Refining a nanobody against TsaE

The starting design is a nanobody that sits mainly on surface loops of bacterial TsaE, a tRNA threonylcarbamoyladenosine biosynthesis protein. All structures and binding effects described here are computed, not measured.

Target sequence: MSVITHTPEETEAFAAQAAKQLSPGDLIACRGGMGAGKTAFARGLAKGLGLKDRVSSPTFSLVHEYTQGPLPLYHFDMYRIDGFEELYSTGFFDYLEQDGVLLVEWSENIADALPENAIILEILSIDETTREIHLEGGPF

Starting nanobody: EVQLVESGGGLVQAGGSLRLSCVASGIDLVIRPMAWYRQPPGNERDWVATIGRKSERYADSVKGRFTVSRDNAKNTLYLQMNSLEPEDTATYYCWDIKERIWGQGTLVTVSS

Backbone model:
């Protein structure tokens, strides 16, 4: 599916609705980074998953955890990942087993490790506040 | 038809303990992610605890006092509540994360 949003609030609302269709174990593979839409989309996902976390979790470098709700969100930035050893050291495979939702930026850097049922996300900047969001696979 | 029926609520003194039960029918709880919620009077439902395939997670407000567990033979989810405080007064619900189905709720009242 595809949508155009004109404000960060619209991006957040779209992500919150999308999150209501997600199940334990789902992984959202974002091509590249999410750019300026990153915070709004992640905040929307957390809200739609029923998470009441403050929008950060005390984790190092490559993962942010939102765990104060029924279905946790684990947000990875794979921009600097090169090879299996680095991926393994992030704990990625342990998070896959924890019945949460994973959101993975720069997912192409770990393409071989992605589950076959990964949901594909792209967020394209059209202008300062306008985004074109593509979401395909799973319930979409 | 999936049904969830909570029980075990009641009136309890502050500092006391209570164990809630949630009996499931129409689904098998063995490795199924399940949650407990509570709704304080006049407020929204708040997440309390989740039991997943490999782990249990708790809201910060109940961590160390509440324990979630399940009995596979009885297809029953439990919430053990210790060191109860008046702020724990609420209607408690079990929640099937996958099917997004609520039970009817059971009332817990904690008096000082």

Numbering is sequential along each chain, not by an antibody scheme. The binder's framework Tyr37 and Trp47, with CDR2 Thr50 and Arg57, surround the target's Thr67 to Pro72 loop. Binder Asp46, Arg53 and Lys54 form salt bridges with target Lys52, Asp99 and Glu97, respectively, while CDR1 and CDR3 meet target Pro24. Each variant is made from, and compared with, the best design so far, called the template.

Problem: In CDR2, Thr50 hydrogen-bonds to the backbone of target Pro70, and Ser55 has no stable contact. What do Thr50Asn and Ser55Ile do?

Solution: The variant scores far below the template. It has no reliable modelled placement, so contacts cannot explain why.

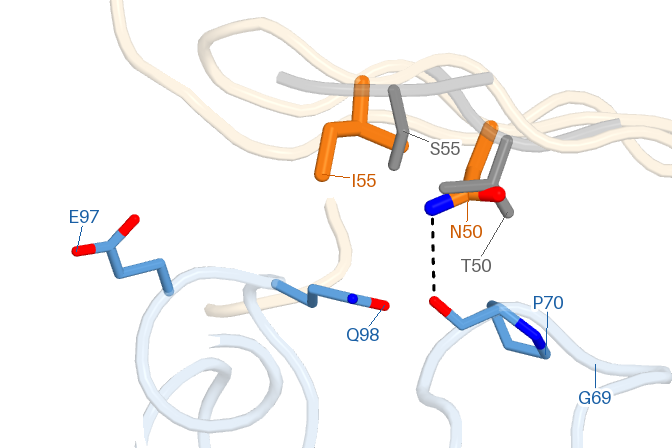
Thr50Asn and Ser55Ile near target Pro70 and Gln98, with old side chains gray, new ones orange and target residues blue. Dashes in these pictures mark polar contacts in a single prediction; some don't hold up in repeat predictions, and the text doesn't count them.

Problem: Pro33 in CDR1 rests on target Pro24 and Asp99. The target backbone bonds to binder Thr50 at Pro70, to Arg57 at Thr67, Gly69 and Pro70, and to CDR3 Arg100 at Lys20 and Leu22. How do Pro33Ala, Thr50Gln, Arg57Leu and Arg100Lys fare?

Solution: Together they rank far lower, with no dependable pose. Disturbing several anchors at once may be responsible.

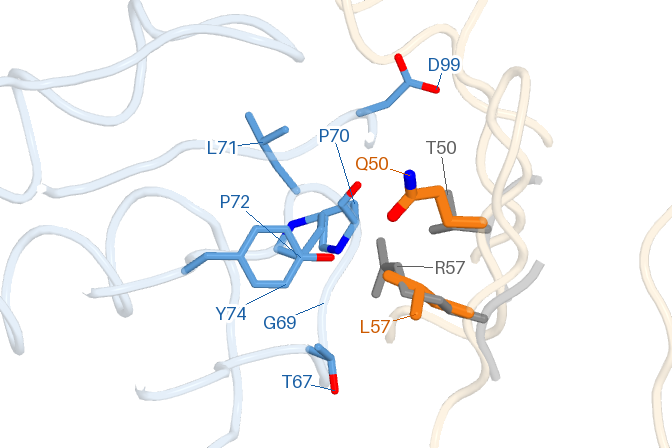
Arg57Leu and Thr50Gln beside target Thr67, Gly69 and Pro70.

Problem: Ala35 in CDR1 grazes target Pro70, and Ile97 in CDR3 lies against target Pro24 and Pro70. What if Ala35Gly and Ile97Glu join Lys54Glu and Arg57Ser, which replace a salt-bridging and a backbone-bonding residue?

Solution: The set is predicted to be severely damaging, and its placement is uncertain. Repulsion between binder Glu54 and target Glu97 could contribute.

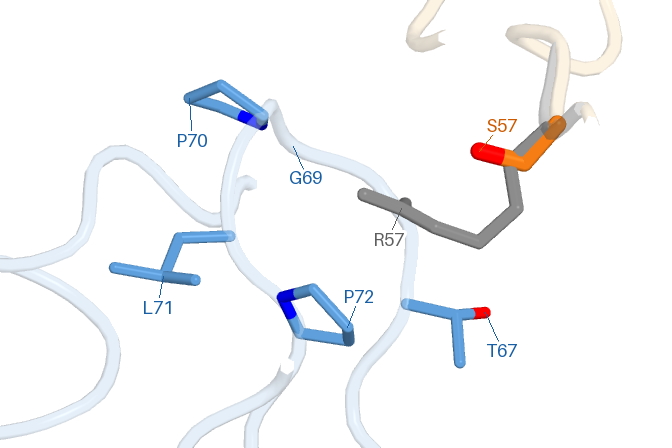
Arg57Ser, overlaid on the template's pose, near target Thr67, Gly69 and Pro70.

Problem: Thr50Asp, Arg53Leu, Lys54Asp and Ala59Leu replace CDR2 residues that meet target Pro70, Asp99, Glu97 and, faintly, Gln68. Where does this variant rank?

Solution: Far lower, and without a trustworthy pose. Trading positive charges for negative ones probably suits this acidic patch poorly.

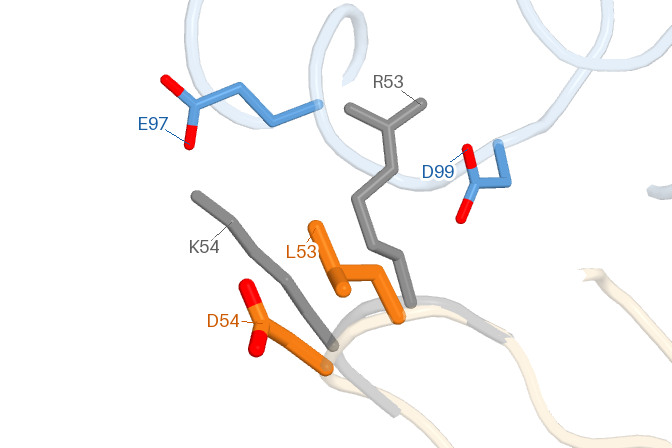
Arg53Leu and Lys54Asp, overlaid on the template's pose, near target Glu97 and Asp99.

Problem: Arg53Lys and Lys54Leu alter the same salt-bridging pair, while Ala35Val and CDR2 Tyr58Ser change residues that brush target Pro70 and Gln68. What follows?

Solution: The replacements are predicted to be tolerated, and the template stays. Both bridges disappear, but Lys53 keeps a backbone hydrogen bond with target Asp99, and binder Val35 and Trp95 take over from Ile97 against target Pro70. New packing may offset the lost attraction.

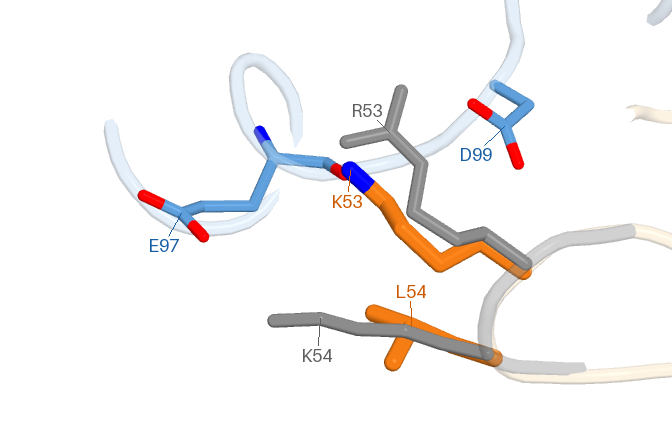
Arg53Lys and Lys54Leu opposite target Glu97 and Asp99.

Problem: Val30 in CDR1 has no lasting contact, whereas Arg57 bonds to the target loop's backbone and leans on its Pro72. What comes of Val30Glu with Arg57Asn?

Solution: This variant scores above the template and replaces it. Glu30 stays free and Asn57 rests on target Thr67. Binder Thr50 gains the packing against target Pro70 that Ile97 loses, and the Tyr58 backbone bonds to target Gln68. CDR2 may settle more comfortably, though neither replacement is tested alone.

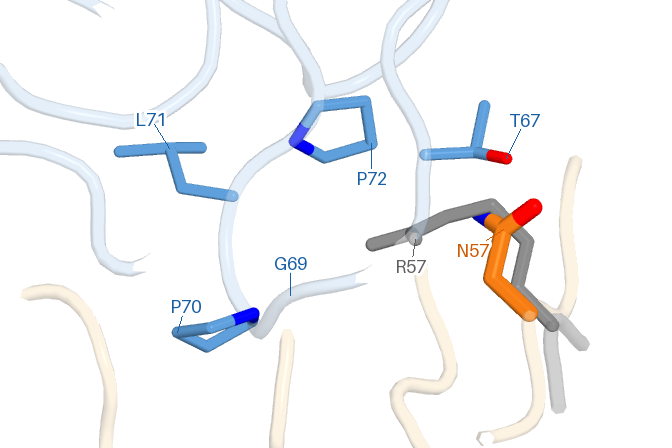
Arg57Asn beside target Thr67, Pro70 and Pro72.

Problem: Binder Ile97 now lies against target Pro24. Does Ile97Val, removing one carbon, matter?

Solution: It ranks higher and is carried forward. Val97 meets target Leu71 and binder Lys98 picks up target Pro24, although binder Asp60 loses a hydrogen bond to target Gln68. The shorter side chain plausibly fits this nonpolar patch better.

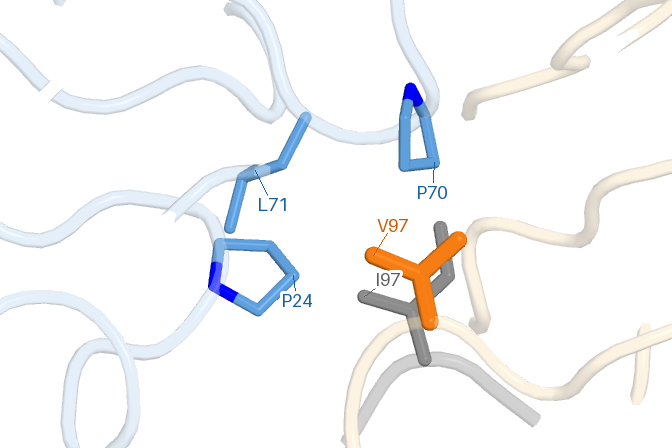
Ile97Val among target Pro24, Pro70 and Leu71.

Problem: Binder Ala59 only skims target Gln68. What does Ala59Tyr do?

Solution: It scores about level and is not kept. Binder Asp60 regains its bond, but the ring merely grazes target Lys52 and Gln68, apparently adding little.

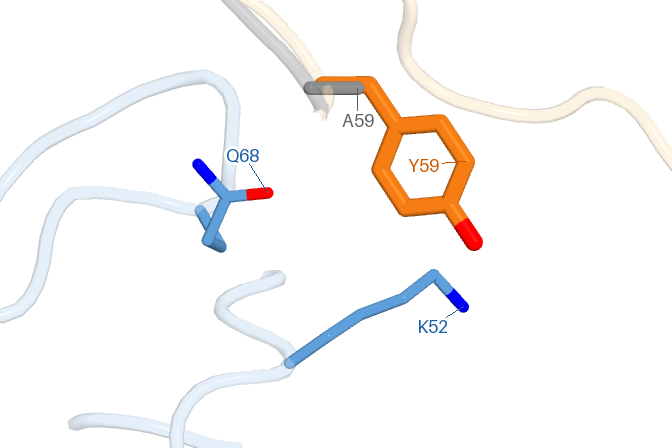
Ala59Tyr near target Lys52 and Gln68.

Problem: Binder Pro33 sits against target Pro24 and the acidic Asp99. How does Pro33Lys fare?

Solution: The replacement is predicted to be damaging. Lys33 adds contact with target Leu71 and bonds to the target Gln98 backbone, but binder Arg53 loses its backbone bond to target Asp99, and binder Lys98 leaves target Pro24. Those losses, or a charge in nonpolar surroundings, may outweigh the gains.

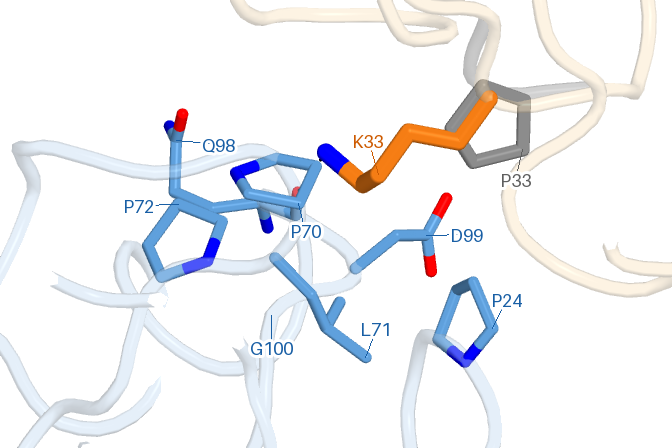
Pro33Lys among target Pro24, Leu71, Gln98 and Asp99.

Problem: Binder Pro33 still touches target Pro24 and Asp99, Thr50 holds target Pro70, Ser55 is free, and Ala59 skims target Gln68. What about Pro33Leu, Thr50Asn, Ser55Ile and Ala59Met?

Solution: The variant ranks higher, and all four enter the template. Leu33 adds target Leu71 to its contacts, Asn50 bonds to the backbone of target Gly69 and Pro70, and Ile55 covers target Pro72 and Asp99. Met59 remains peripheral. Broader nonpolar packing and backbone bonding probably help. Thr50Asn and Ser55Ile score far below the starting design when made alone, so their effect seems to depend on the surrounding sequence.

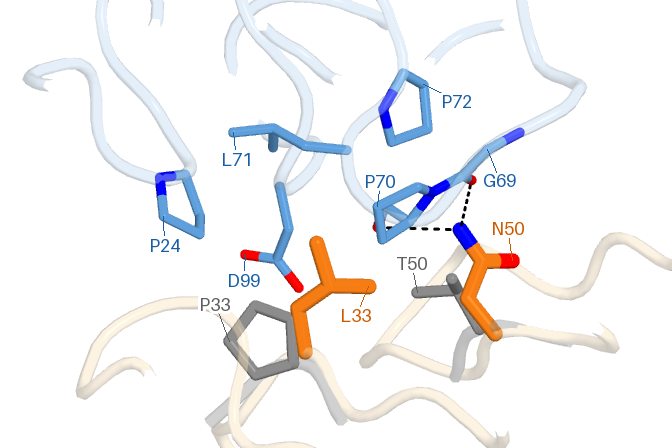
Pro33Leu and Thr50Asn against target Pro24, Gly69, Pro70 and Leu71.

Problem: Binder Asn57 now brushes target Thr67 and Pro72, and the Tyr58 backbone bonds to target Gln68. What do Asn57Thr and Tyr58Asp bring?

Solution: The pair scores far below the template. Thr57 bonds to the backbone of target Thr67, but Asp58 loses the bond to target Gln68, which may explain part of the drop.

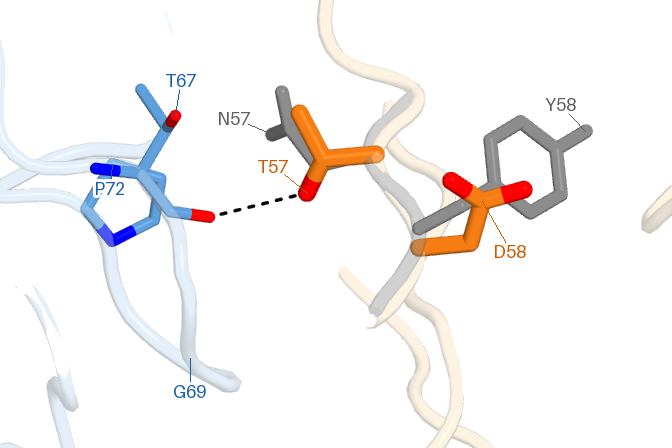
Asn57Thr and Tyr58Asp near target Thr67, Gly69 and Pro72.

Problem: Met34 in CDR1 makes no regular contact, and Met59 hardly reaches target Gln68. How do Met34Ile and Met59Tyr compare?

Solution: They rank about the same, leaving the template unchanged. Tyr59 lies against target Lys52, which loses its salt bridge to binder Asp46, while binder Ala35 and Asp60 gain contacts with target Pro70 and Gln68. Gains and losses may cancel.

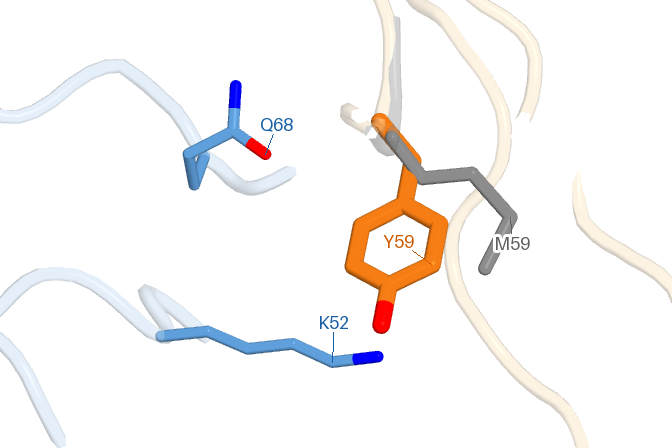
Met59Tyr beside target Lys52 and Gln68.

Problem: Binder Leu33 and Ile55 flank target Asp99, while Asn50 and Tyr58 bond along target Gln68 to Pro70. What happens with Leu33Ile, Asn50Arg, Ile55Arg and Tyr58Thr?

Solution: The variant ranks lower, despite Arg55 bridging to target Glu65 and Arg50 bonding to the loop's backbone. Ile33 misses target Leu71, and binder Val97 and Lys98 leave target Pro24. Added polar contacts seemingly fail to repay the lost packing.

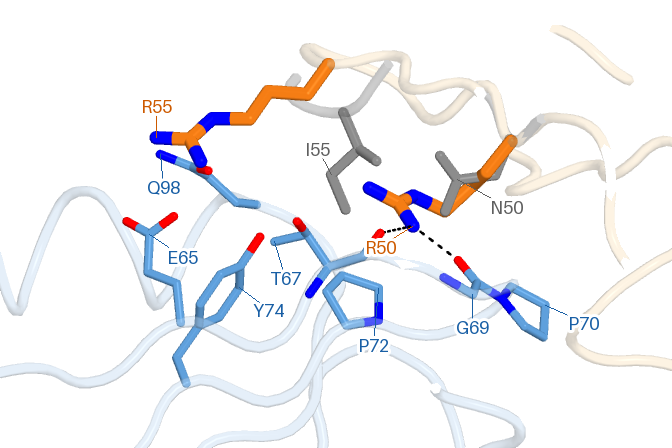
Asn50Arg and Ile55Arg near target Glu65, Thr67, Gly69 and Gln98.

Problem: In CDR2, Gly52 grazes target Asp99, Arg53 and Ile55 engage it, and Asn50 bonds to target Gly69 and Pro70. Where do Asn50Ser, Gly52Gln, Arg53Val and Ile55Gly lead?

Solution: This combination scores below the template. Gln52 bonds to target Tyr74 and the Asp99 backbone, but the other three positions lose nearly all contact, the likelier cause.

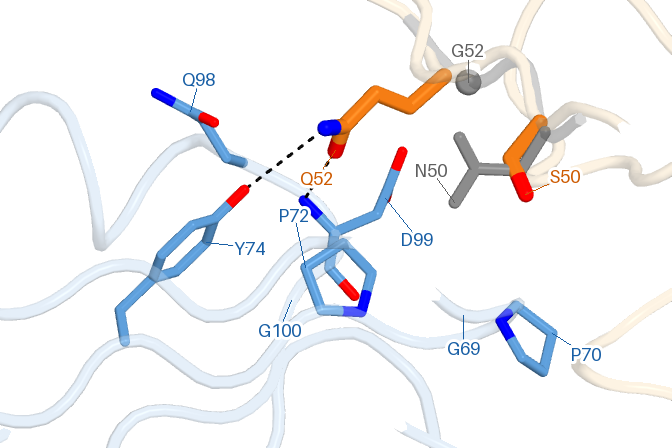
Gly52Gln and Asn50Ser near target Pro70, Tyr74 and Asp99.

Problem: With binder Gly52 just reaching target Asp99 and Ile55 covering target Pro72 and Asp99, what do Gly52Pro and Ile55Gln do?

Solution: They are predicted to be damaging. Pro52 presses against target Asp99, but Gln55 finds no stable partner and binder Lys98 leaves target Pro24. Losing the isoleucine's packing may again matter.

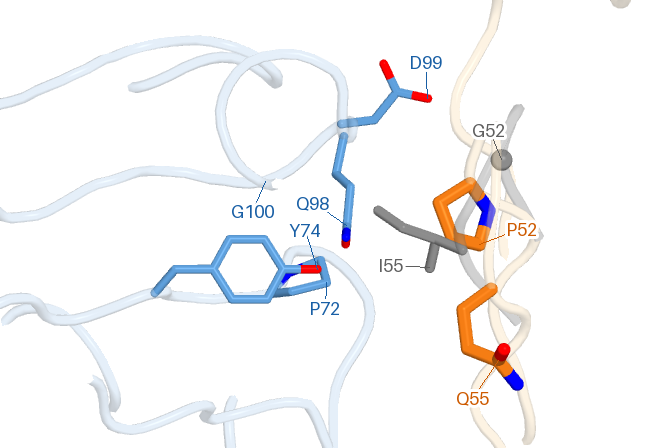
Ile55Gln and Gly52Pro near target Pro72 and Asp99.

Problem: Gly52Asp changes that same glycine, and Tyr58His a residue whose backbone bonds to target Gln68. What is the result?

Solution: The pair ranks lower. His58 keeps the bond. Asp52 bonds to the backbone of target Asp99 but brings like charges together, while binder Lys54 loses its bridge to target Glu97 and Ile55 leaves target Pro72. Repulsion is a reasonable suspect.

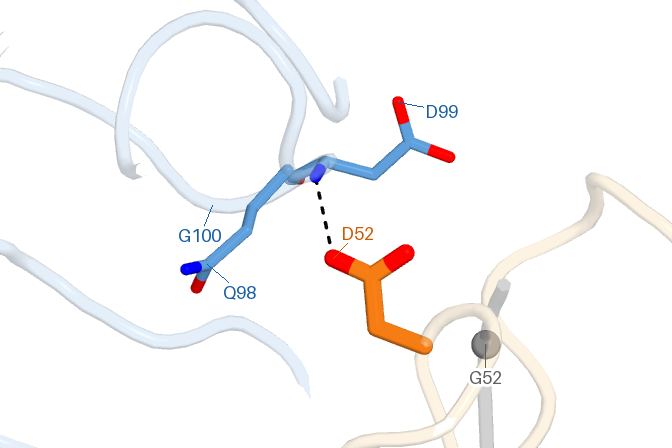
Gly52Asp beside target Gln98, Asp99 and Gly100.

Problem: Binder Met59 skims target Gln68, and Glu99 in CDR3 has no persistent contact. How do Met59Tyr and Glu99Leu fare?

Solution: They are predicted to be tolerated but are not adopted. Tyr59 rests on target Lys52 and Leu99 stays free, suggesting that these positions contribute little.

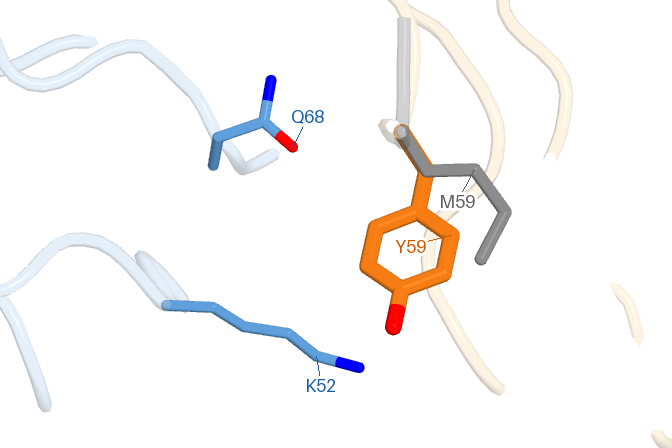
Met59Tyr near target Lys52 and Gln68.

The best design carries Val30Glu, Pro33Leu, Thr50Asn, Ser55Ile, Arg57Asn, Ala59Met and Ile97Val. It ranks far higher than the start, with a confidently predicted interface.

Final nanobody: EVQLVESGGGLVQAGGSLRLSCVASGIDLEIRLMAWYRQPPGNERDWVANIGRKIENYMDSVKGRFTVSRDNAKNTLYLQMNSLEPEDTATYYCWDVKERIWGQGTLVTVSS

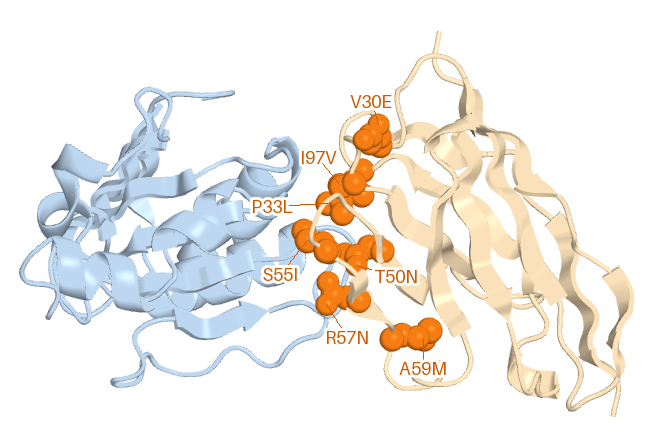
The final complex, with the target pale blue, the binder pale orange and side chains that differ from the start as orange spheres.

The predictions favor a binder that holds the target's Gln68 to Pro70 stretch with aromatic Tyr37 and Trp47, and with hydrogen bonds from Asn50 and the backbone at 58, beside a neutral Asn57. They also favor aliphatic Leu33, Ile55 and Val97 over target Pro24, Leu71 and Pro72, though only Val97 is tested alone. Basic binder residues at 53 and 54 complement target Asp99 and Glu97, binder Asp46 pairs with target Lys52, and Arg100 bonds to the target backbone at Lys20 and Leu22. Binder position 59 accepts small or large side chains.

The predictions disfavor lysine at binder position 33, variants with acidic residues at 52, 54 or 58, and new polar contacts that cost nonpolar packing.